# Refining a nanobody against a Smittium cytochrome b5 heme-binding domain protein

The starting design is a 124-residue nanobody modelled against a cytochrome b5 heme-binding domain-containing protein from Smittium, possibly just one domain of it.

Target sequence: MPVASNKESGNRRLPRFARLKPGHSHLDWIKLTTSNVDLRGVDSIRPYSLEEVSKHNKRSDCWMIINNRIYNVTPYLPFHPGGKGELMRAAGKDGTQLFMEYHSWVNPHSMLKACLVGFLS

Starting nanobody: EVQLVESGGGLVRAGGSLRLSCAASLRSSYYRIDLMGWFRQDPGKEREFVAAIELSDGRTSYPDSVKGRFTISKDNARNAVYLQMNNLKPEDTAVYYCAVWSIDYPRDEVFRYWGQGTQVTVSS

Modelled complex:
Amino acid sequence: MPVASNKESGNRRLPRFARLKPGHSHLDWIKLTTSNVDLRGVDSIRPYSLEEVSKHNKRSDCWMIINNRIYNVTPYLPFHPGGKGELMRAAGKDGTQLFMEYHSWVNPHSMLKACLVGFLS
Amino acid sequence: EVQLVESGGGLVRAGGSLRLSCAASLRSSYYRIDLMGWFRQDPGKEREFVAAIELSDGRTSYPDSVKGRFTISKDNARNAVYLQMNNLKPEDTAVYYCAVWSIDYPRDEVFRYWGQGTQVTVSS
């Protein structure tokens, strides 16, 4: 059978799109990021270590490293096309690959700049 | 890429003051420096965050251990930052490293650079 039986690789990270609650479209995310709501949860940008980032690994307090920038993705979780649970797989870690699977045509910083908390030290 | 020149370390008695300087030079107009800061390190330990300043708007960050005693400031014309360290304590003794985060505009990549470090020694 030439159809690839990729048991070890067969479930590799194909995007699965979740049904999001009303009010959580991409346009709704844009509206939120352009409002005056504090999406960062920090007063200023600073460097953080991997250990410091790893502590922000809960649905109520979720940070993520994407292309060496650190974002508070907590407010973004409900808007993620793959659903909250999918994005939480990289909570407190480097989630660049996971994020780009759903946003391969979009610069992550342009989507998440309002949530920027710092840079990986 | 970025070159860093640090200065201002030395020996001072407890209660004294020192001012550290760090100037960054850019090889190319394609790089922008977004954040500069200071870390310190005792032998055998990891570097500890001391201060950071955003070059765009001057917002600053400090850990509780130095808040109120240390002040970071910037000179955007020179791509330089300064760390004014007041009321120094023996536990502030360390090698202090300047750090810079810059963006490579063509690739939108963030790079971090360290200085060589300058020794600060606070004697009782």
């Amino acid at each position: 059978m030439p159809v690839a039986s990729n048991k070890e690789s067969g479930n590799r990270r194909l995007p699965r799109f979740a049904r999001l609650k009303p009010g959580h479209s991409h346009l709704d995310w844009i509206k939120l990021t352009t409002s005056n709501v504090d999406l960062r949860g920090v007063d200023s940008i600073r460097p953080y270590s991997l250990e410091e980032v790893s502590k922000h690994n809960k649905r109520s307090d979720c940070w993520m490293i994407i292309n060496n920038r650190i974002y508070n993705v907590t407010p973004y979780l409900p808007f993620h096309p793959g659903g909250k649970g999918e994005l939480m797989r990289a909570a407190g870690k480097d989630g660049t690959q996971l994020f780009m699977e759903y946003h391969s045509w979009v610069n992550p910083h342009s989507m998440l700049k309002a949530c920027l908390v710092g840079f990986l030290s | 890429e970025v070159q860093l020149v640090e200065s201002g370390g030395g020996l001072v008695r407890a209660g004294g003051s020192l001012r550290l300087s760090c100037a960054a030079s850019l090889r190319s107009s394609y790089y922008r420096i977004d954040l500069m800061g200071w870390f310190r390190q005792d032998p055998g330990k990891e570097r500890e965050f001391v201060a950071a300043i955003e070059l765009s708007d001057g917002r600053t960050s400090y850990p509780d251990s130095v808040k109120g005693r240390f002040t970071i400031s910037k000179d955007n014309a020179r791509n330089a930052v300064y760390l004014q360290m007041n009321n120094l304590k023996p536990e502030d003794t360390a090698v202090y490293y300047c750090a810079v985060w810059s963006i490579d505009y063509p690739r939108d990549e963030v790079f971090r650079y360290w200085g060589q470090g300058t020794q600060v020694t606070v004697s009782s």

Residues are numbered sequentially along each chain, not by an antibody scheme. Every structure here is a model, and each reported effect on binding comes from computation rather than experiment.

The nanobody's CDR2 lies along target residues D43 to R46. Binder L35 in CDR1, framework residues F39 and F49, and W101 in CDR3 together cover target I45, R46, P47 and F119. The rest of CDR3 reaches target R69, N107 and the terminal S121.

Mutations always refer to the binder. Each variant is compared with the parent sequence, the best design up to that point.

## 1. L35F and V110T

The pair L35F and V110T is predicted to be strongly deleterious. Binder L35 rests against target I45, R46 and F119, whereas phenylalanine misses R46, and binder E54 also loses its hold on I45. T110 exchanges valine's packing on target R69 for hydrogen bonds to R69 and N68. The rigid ring may fit poorly, but either mutation could be responsible.

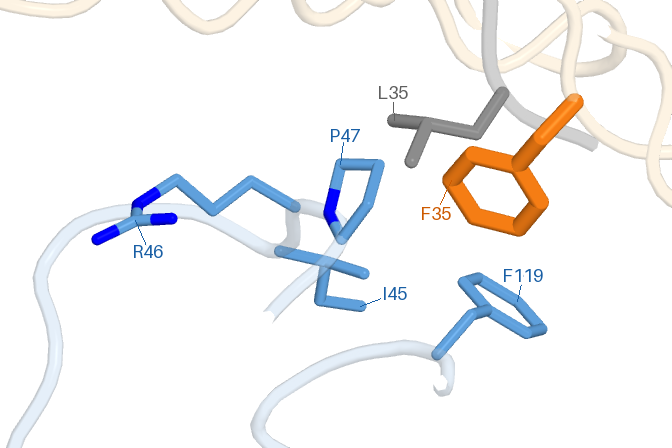
L35F beside target I45, R46, P47 and F119, with the old side chain gray, the new one orange and the target blue. Each close-up shows one of several predicted models, with close polar atoms joined by dashes; the discussion ignores those that don't recur across predictions.

## 2. L35I and D108F

Combining L35I with D108F is predicted to impair binding severely. The variant has no reliable modelled placement, so its contacts cannot be read. Isoleucine branches closer to the backbone than leucine, and phenylalanine cannot make binder D108's salt bridge to target R69. Their individual effects remain unknown, and the parent sequence stands.

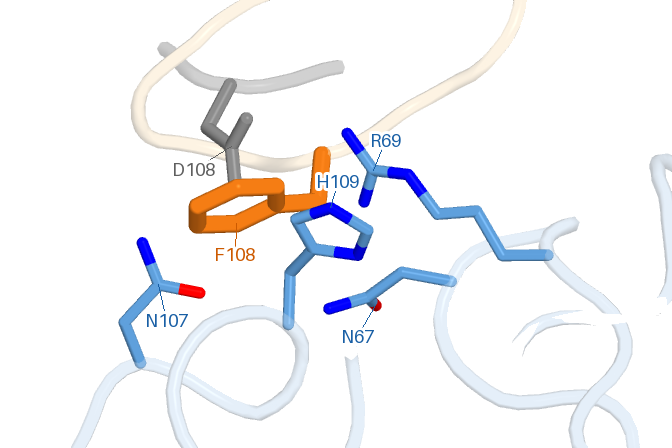
D108F with target N67, R69, N107 and H109.

## 3. S61Q and W101Y

Together, S61Q and W101Y are computed to be unfavorable. Binder Q61 adds a hydrogen bond to the backbone of target S44. Y101 still touches target P47 and F119, but gives up tryptophan's contact with S121 and its hydrogen bond to the L120 backbone. The smaller ring plausibly costs something, though it is not tested alone.

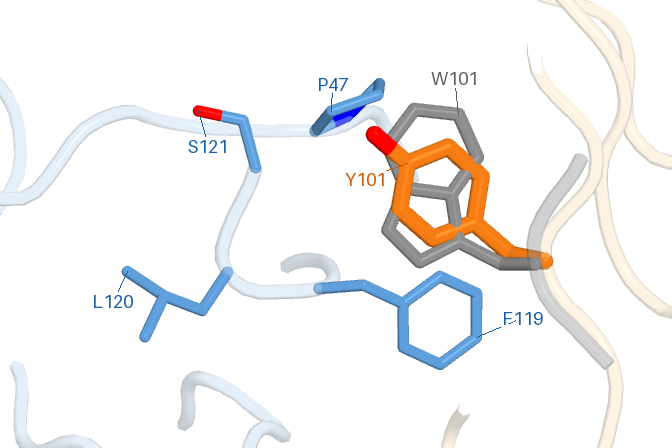
W101Y with target P47, F119, L120 and S121.

## 4. Y31F and S61N

The pair Y31F and S61N is predicted to be beneficial. Binder position 31 has no lasting target contact with either ring. N61 keeps serine's packing on target R46 and adds hydrogen bonds to the backbone and side chain of S44. That makes the amide the likelier contributor, although the pairing prevents firm credit. Both mutations enter the parent sequence.

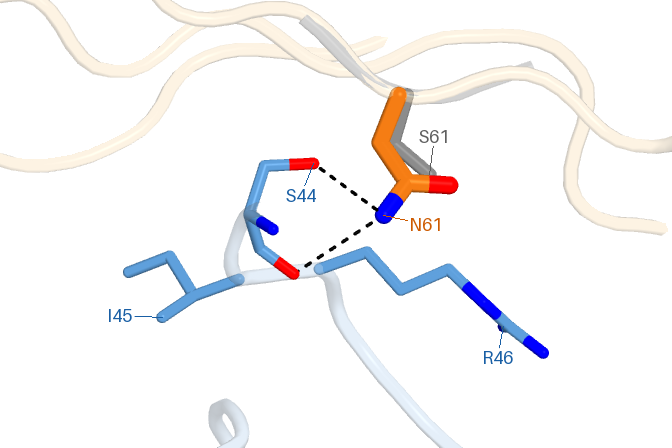
S61N with target S44, I45 and R46.

## 5. E54D

E54D is predicted to improve binding. Binder E54 packs against target I45 and hydrogen-bonds to its backbone, while aspartate, one methylene shorter, retains only the packing. The contacts do not explain the gain, a reminder that a modelled hydrogen bond is not always worth preserving. D54 is carried forward.

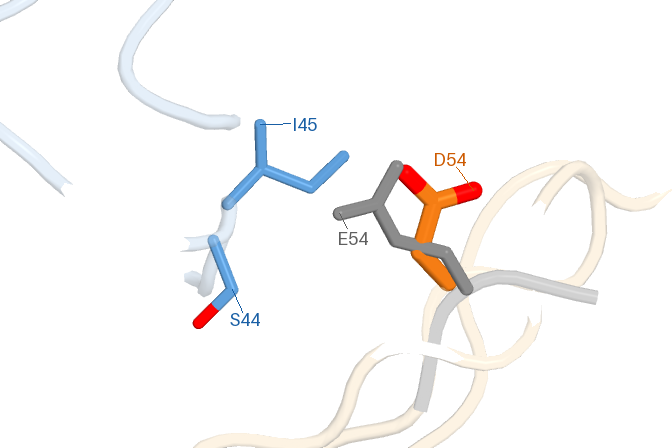
E54D with target S44 and I45.

## 6. D34L and I103N

D34L with I103N is computed to be favorable. Binder position 34 meets target F119 before and after, but now offers the aromatic ring a hydrocarbon instead of a charged group, plausibly a better match. Position 103 only grazes target R69 in either form, and binder V110 gains a backbone hydrogen bond to target N68. Credit cannot be divided, and both mutations join the parent sequence.

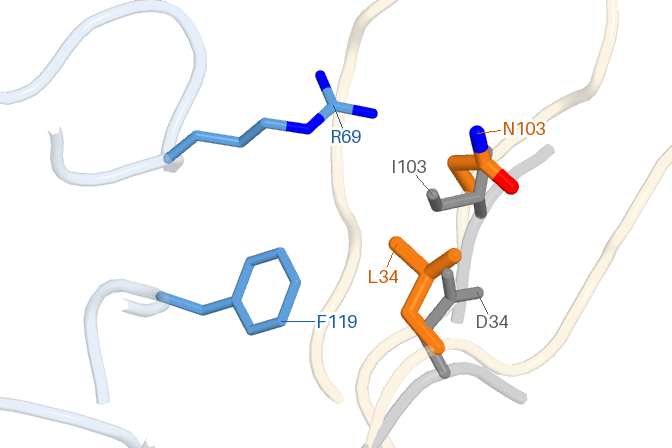
D34L and I103N with target R69 and F119.

## 7. N61Q

N61Q is predicted to be deleterious. Binder Q61 keeps the hydrogen bond to target S44's backbone and the packing on R46, but now presses against S44 without bonding to its side chain. Since both residues carry an amide, the extra length probably fits this spot less well. The parent sequence keeps asparagine.

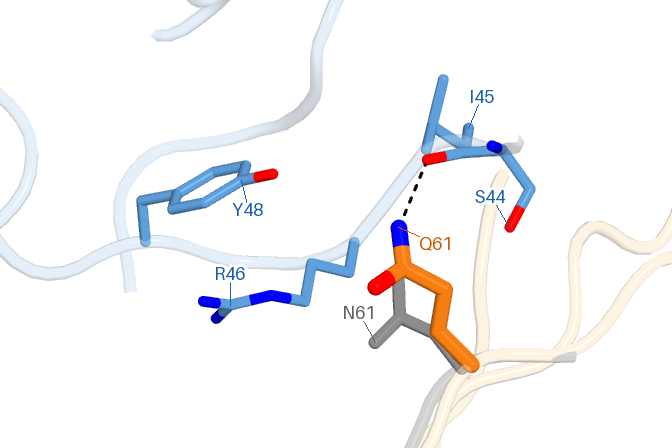
N61Q with target S44, I45, R46 and Y48.

## 8. R59D and D108P

The combination of R59D and D108P is predicted to be neutral. In the current parent sequence, binder R59 only brushes target D43 and S44, as does aspartate. P108 gives up the salt bridge to target R69, but bonds to R69 through its backbone and packs against N67. These contacts may compensate, or the two mutations may offset each other. Neither is adopted.

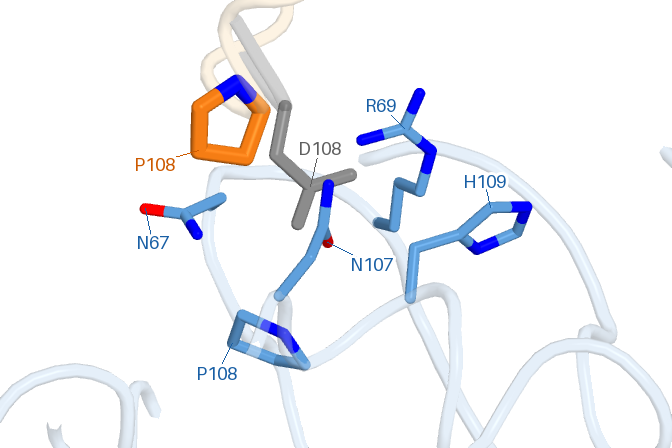
D108P with target N67, R69, N107, P108 and H109.

## 9. N61E

N61E is predicted to impair binding. Binder E61 bonds to target S44's side chain but not its backbone, and packs against S44 and R46. Binder R59 also settles against S44. Despite the neighboring target arginine, the new negative charge forms no salt bridge. Glutamate shares glutamine's length, which again suggests a problem of fit.

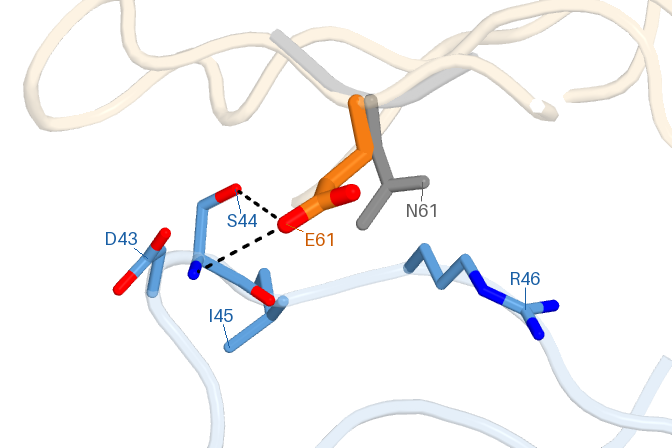
N61E with target D43, S44, I45 and R46.

## 10. N61F

N61F is computed to be highly unfavorable. The binder's new ring still lies against target R46, but both hydrogen bonds to S44 disappear. Phenylalanine is bulky and has no polar group to offer, so the large predicted loss suggests that this site needs a compact polar partner.

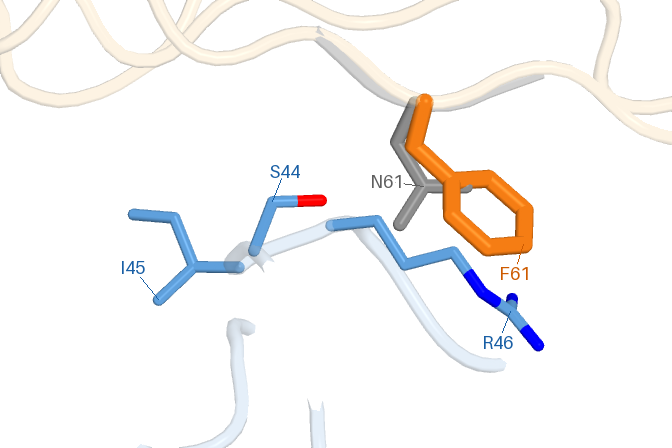
N61F with target S44, I45 and R46.

## 11. L35Q and N61S

L35Q together with N61S is predicted to be strongly deleterious. In the parent sequence, binder L35 packs against target I45, R46, P47 and F119. Glutamine bonds to the I45 backbone but packs only on R46 and F119, and binder D54 loses I45 too. S61 lacks the bond to target S44's backbone. Poorer nonpolar coverage and weaker anchoring may both contribute.

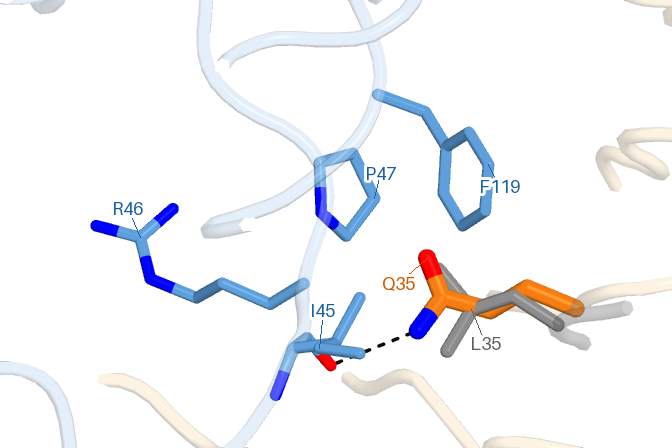
L35Q with target I45, R46, P47 and F119.

## 12. R59M and N61Q

The pair R59M and N61Q is computed to be unfavorable. Binder M59 packs against target S44, which arginine hardly reaches. Q61 makes both hydrogen bonds to S44 this time, yet the variant still trails the parent sequence, as N61Q does alone. Those bonds therefore seem insufficient, and asparagine's shorter shape may matter in itself.

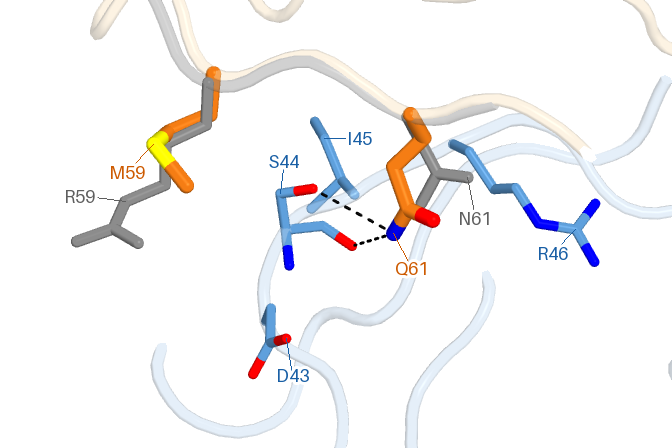
N61Q and R59M with target D43, S44, I45 and R46.

## 13. D108S

D108S is predicted to be neutral. The binder loses its salt bridge to target R69, while serine bonds to R69 through its backbone and also hydrogen-bonds to target N107. This isolated change suggests that the charge is dispensable when other polar contacts replace it. With no predicted gain, D108 stays.

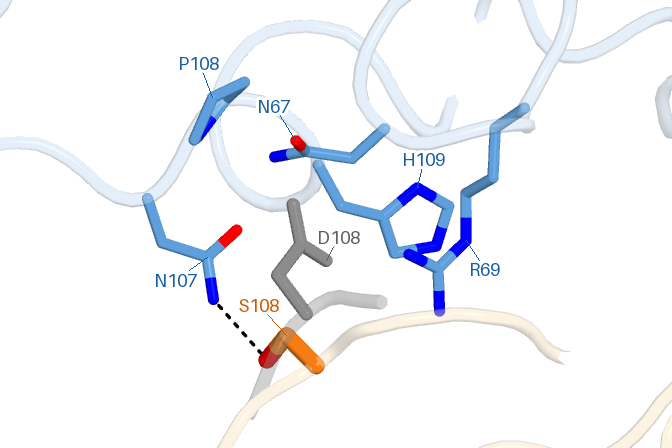
D108S with target N67, R69, N107, P108 and H109.

## 14. L34M and L35R

L34M with L35R is predicted to impair binding severely. No dependable complex emerges, so new contacts cannot be assigned. Methionine preserves the nonpolar character of binder position 34, whereas R35 would bring a long, positive side chain to a largely nonpolar patch beside target R46. Arginine is the stronger suspect, but only by inference.

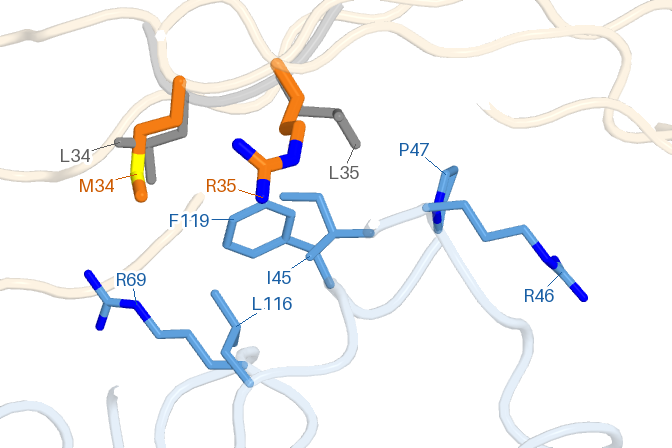
L35R and L34M, laid onto the earlier design's pose, with target I45, R46, P47, R69, L116 and F119.

## 15. D108N

D108N is computed to leave binding essentially unchanged. Like serine, binder N108 trades the salt bridge for a backbone hydrogen bond to target R69 and a hydrogen bond to N107. Binder N103 also gains a bond to R69. This polar region appears to accept several arrangements, and the parent sequence is retained.

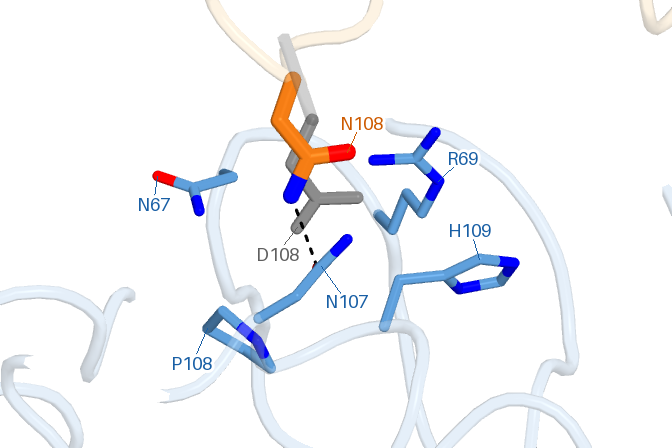
D108N with target N67, R69, N107, P108 and H109.

## 16. A52K and R112S

Together, A52K and R112S are predicted to be strongly deleterious. The model finds no convincing position for the variant. In the parent sequence, the small binder A52 sits against target R46, where lysine could bring both crowding and charge repulsion. R112S removes a side chain that contacts target S121. This variant alone cannot separate the two effects.

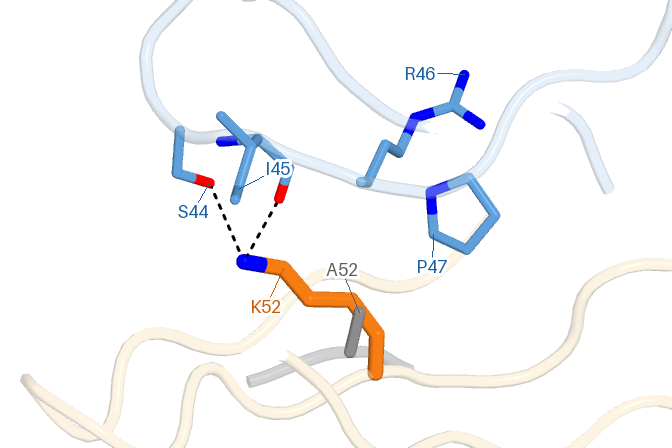
A52K with target S44, I45, R46 and P47.

## 17. R112G

R112G is predicted to be neutral. Binder R112 packs against target S121 and bonds to its backbone. Glycine makes no persistent contact, and binder F39 also loses S121. These contacts at the target's terminus apparently add little, which points toward A52K as the main problem in the previous variant. The parent sequence keeps R112.

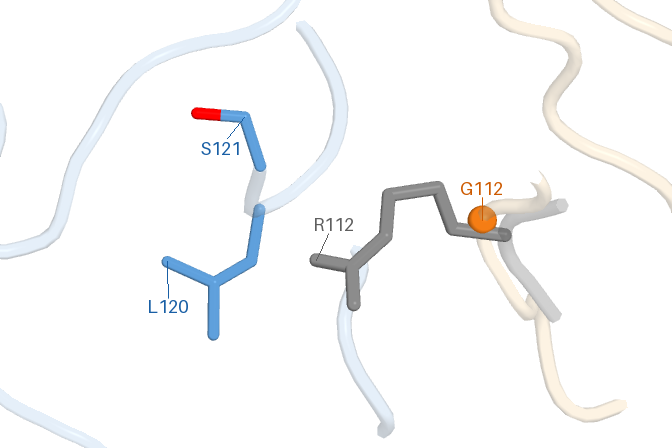
R112G with target L120 and S121.

## 18. D108N and E109D

D108N combined with E109D is computed to have no appreciable effect on binding. Binder N108 replaces the salt bridge with hydrogen bonds to target R69 from both backbone and side chain. Binder E109 only skims target N67, N68 and R69, and the shorter aspartate has no stable contact, so little seems to be at stake there. Neither mutation is kept.

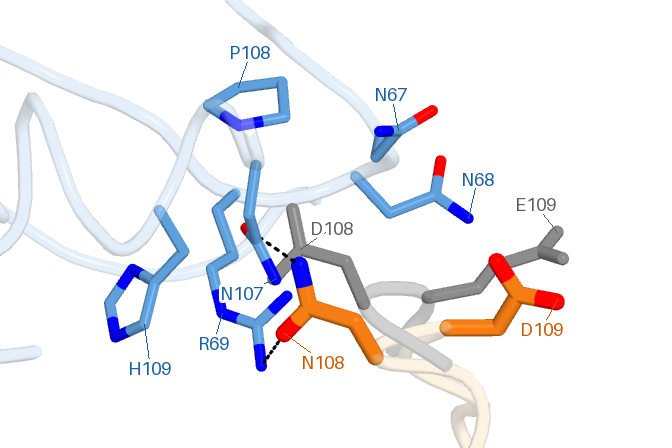
D108N and E109D with target N67, N68, R69, N107, P108 and H109.

## The resulting design

The best design is variant 6, which carries Y31F, D34L, E54D, S61N and I103N. It is predicted to bind far better than the starting nanobody, and its interface is modelled with confidence.

Final nanobody: EVQLVESGGGLVRAGGSLRLSCAASLRSSYFRILLMGWFRQDPGKEREFVAAIDLSDGRTNYPDSVKGRFTISKDNARNAVYLQMNNLKPEDTAVYYCAVWSNDYPRDEVFRYWGQGTQVTVSS

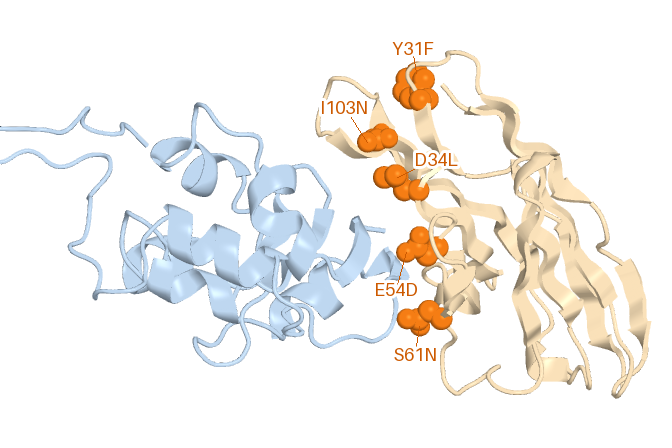
The whole final complex, with the target pale blue, the binder pale orange and side chains that differ from the start as orange spheres.

## What the predictions favor

The predictions favor nonpolar coverage of the target surface formed by I45, R46, P47 and F119. Binder L34, L35 and W101 supply it, alongside F39, F49 and V110, with tryptophan also bonding to the target's L120 backbone. Every variant replacing L35 is predicted to fare far worse, although each carries a second mutation.

Along target S44 to R46, compact side chains are preferred. Asparagine at binder position 61 has the clearest support, and aspartate is favored over glutamate at 54. Alanine appears to suit position 52, against target R46.

Binder position 108 tolerates aspartate, serine or asparagine near target R69, and position 112 can give up its contact with target S121. The changes to avoid are longer or aromatic side chains at 61 and, on less direct evidence, replacing L35, shrinking W101, or placing a long, positive side chain beside target R46.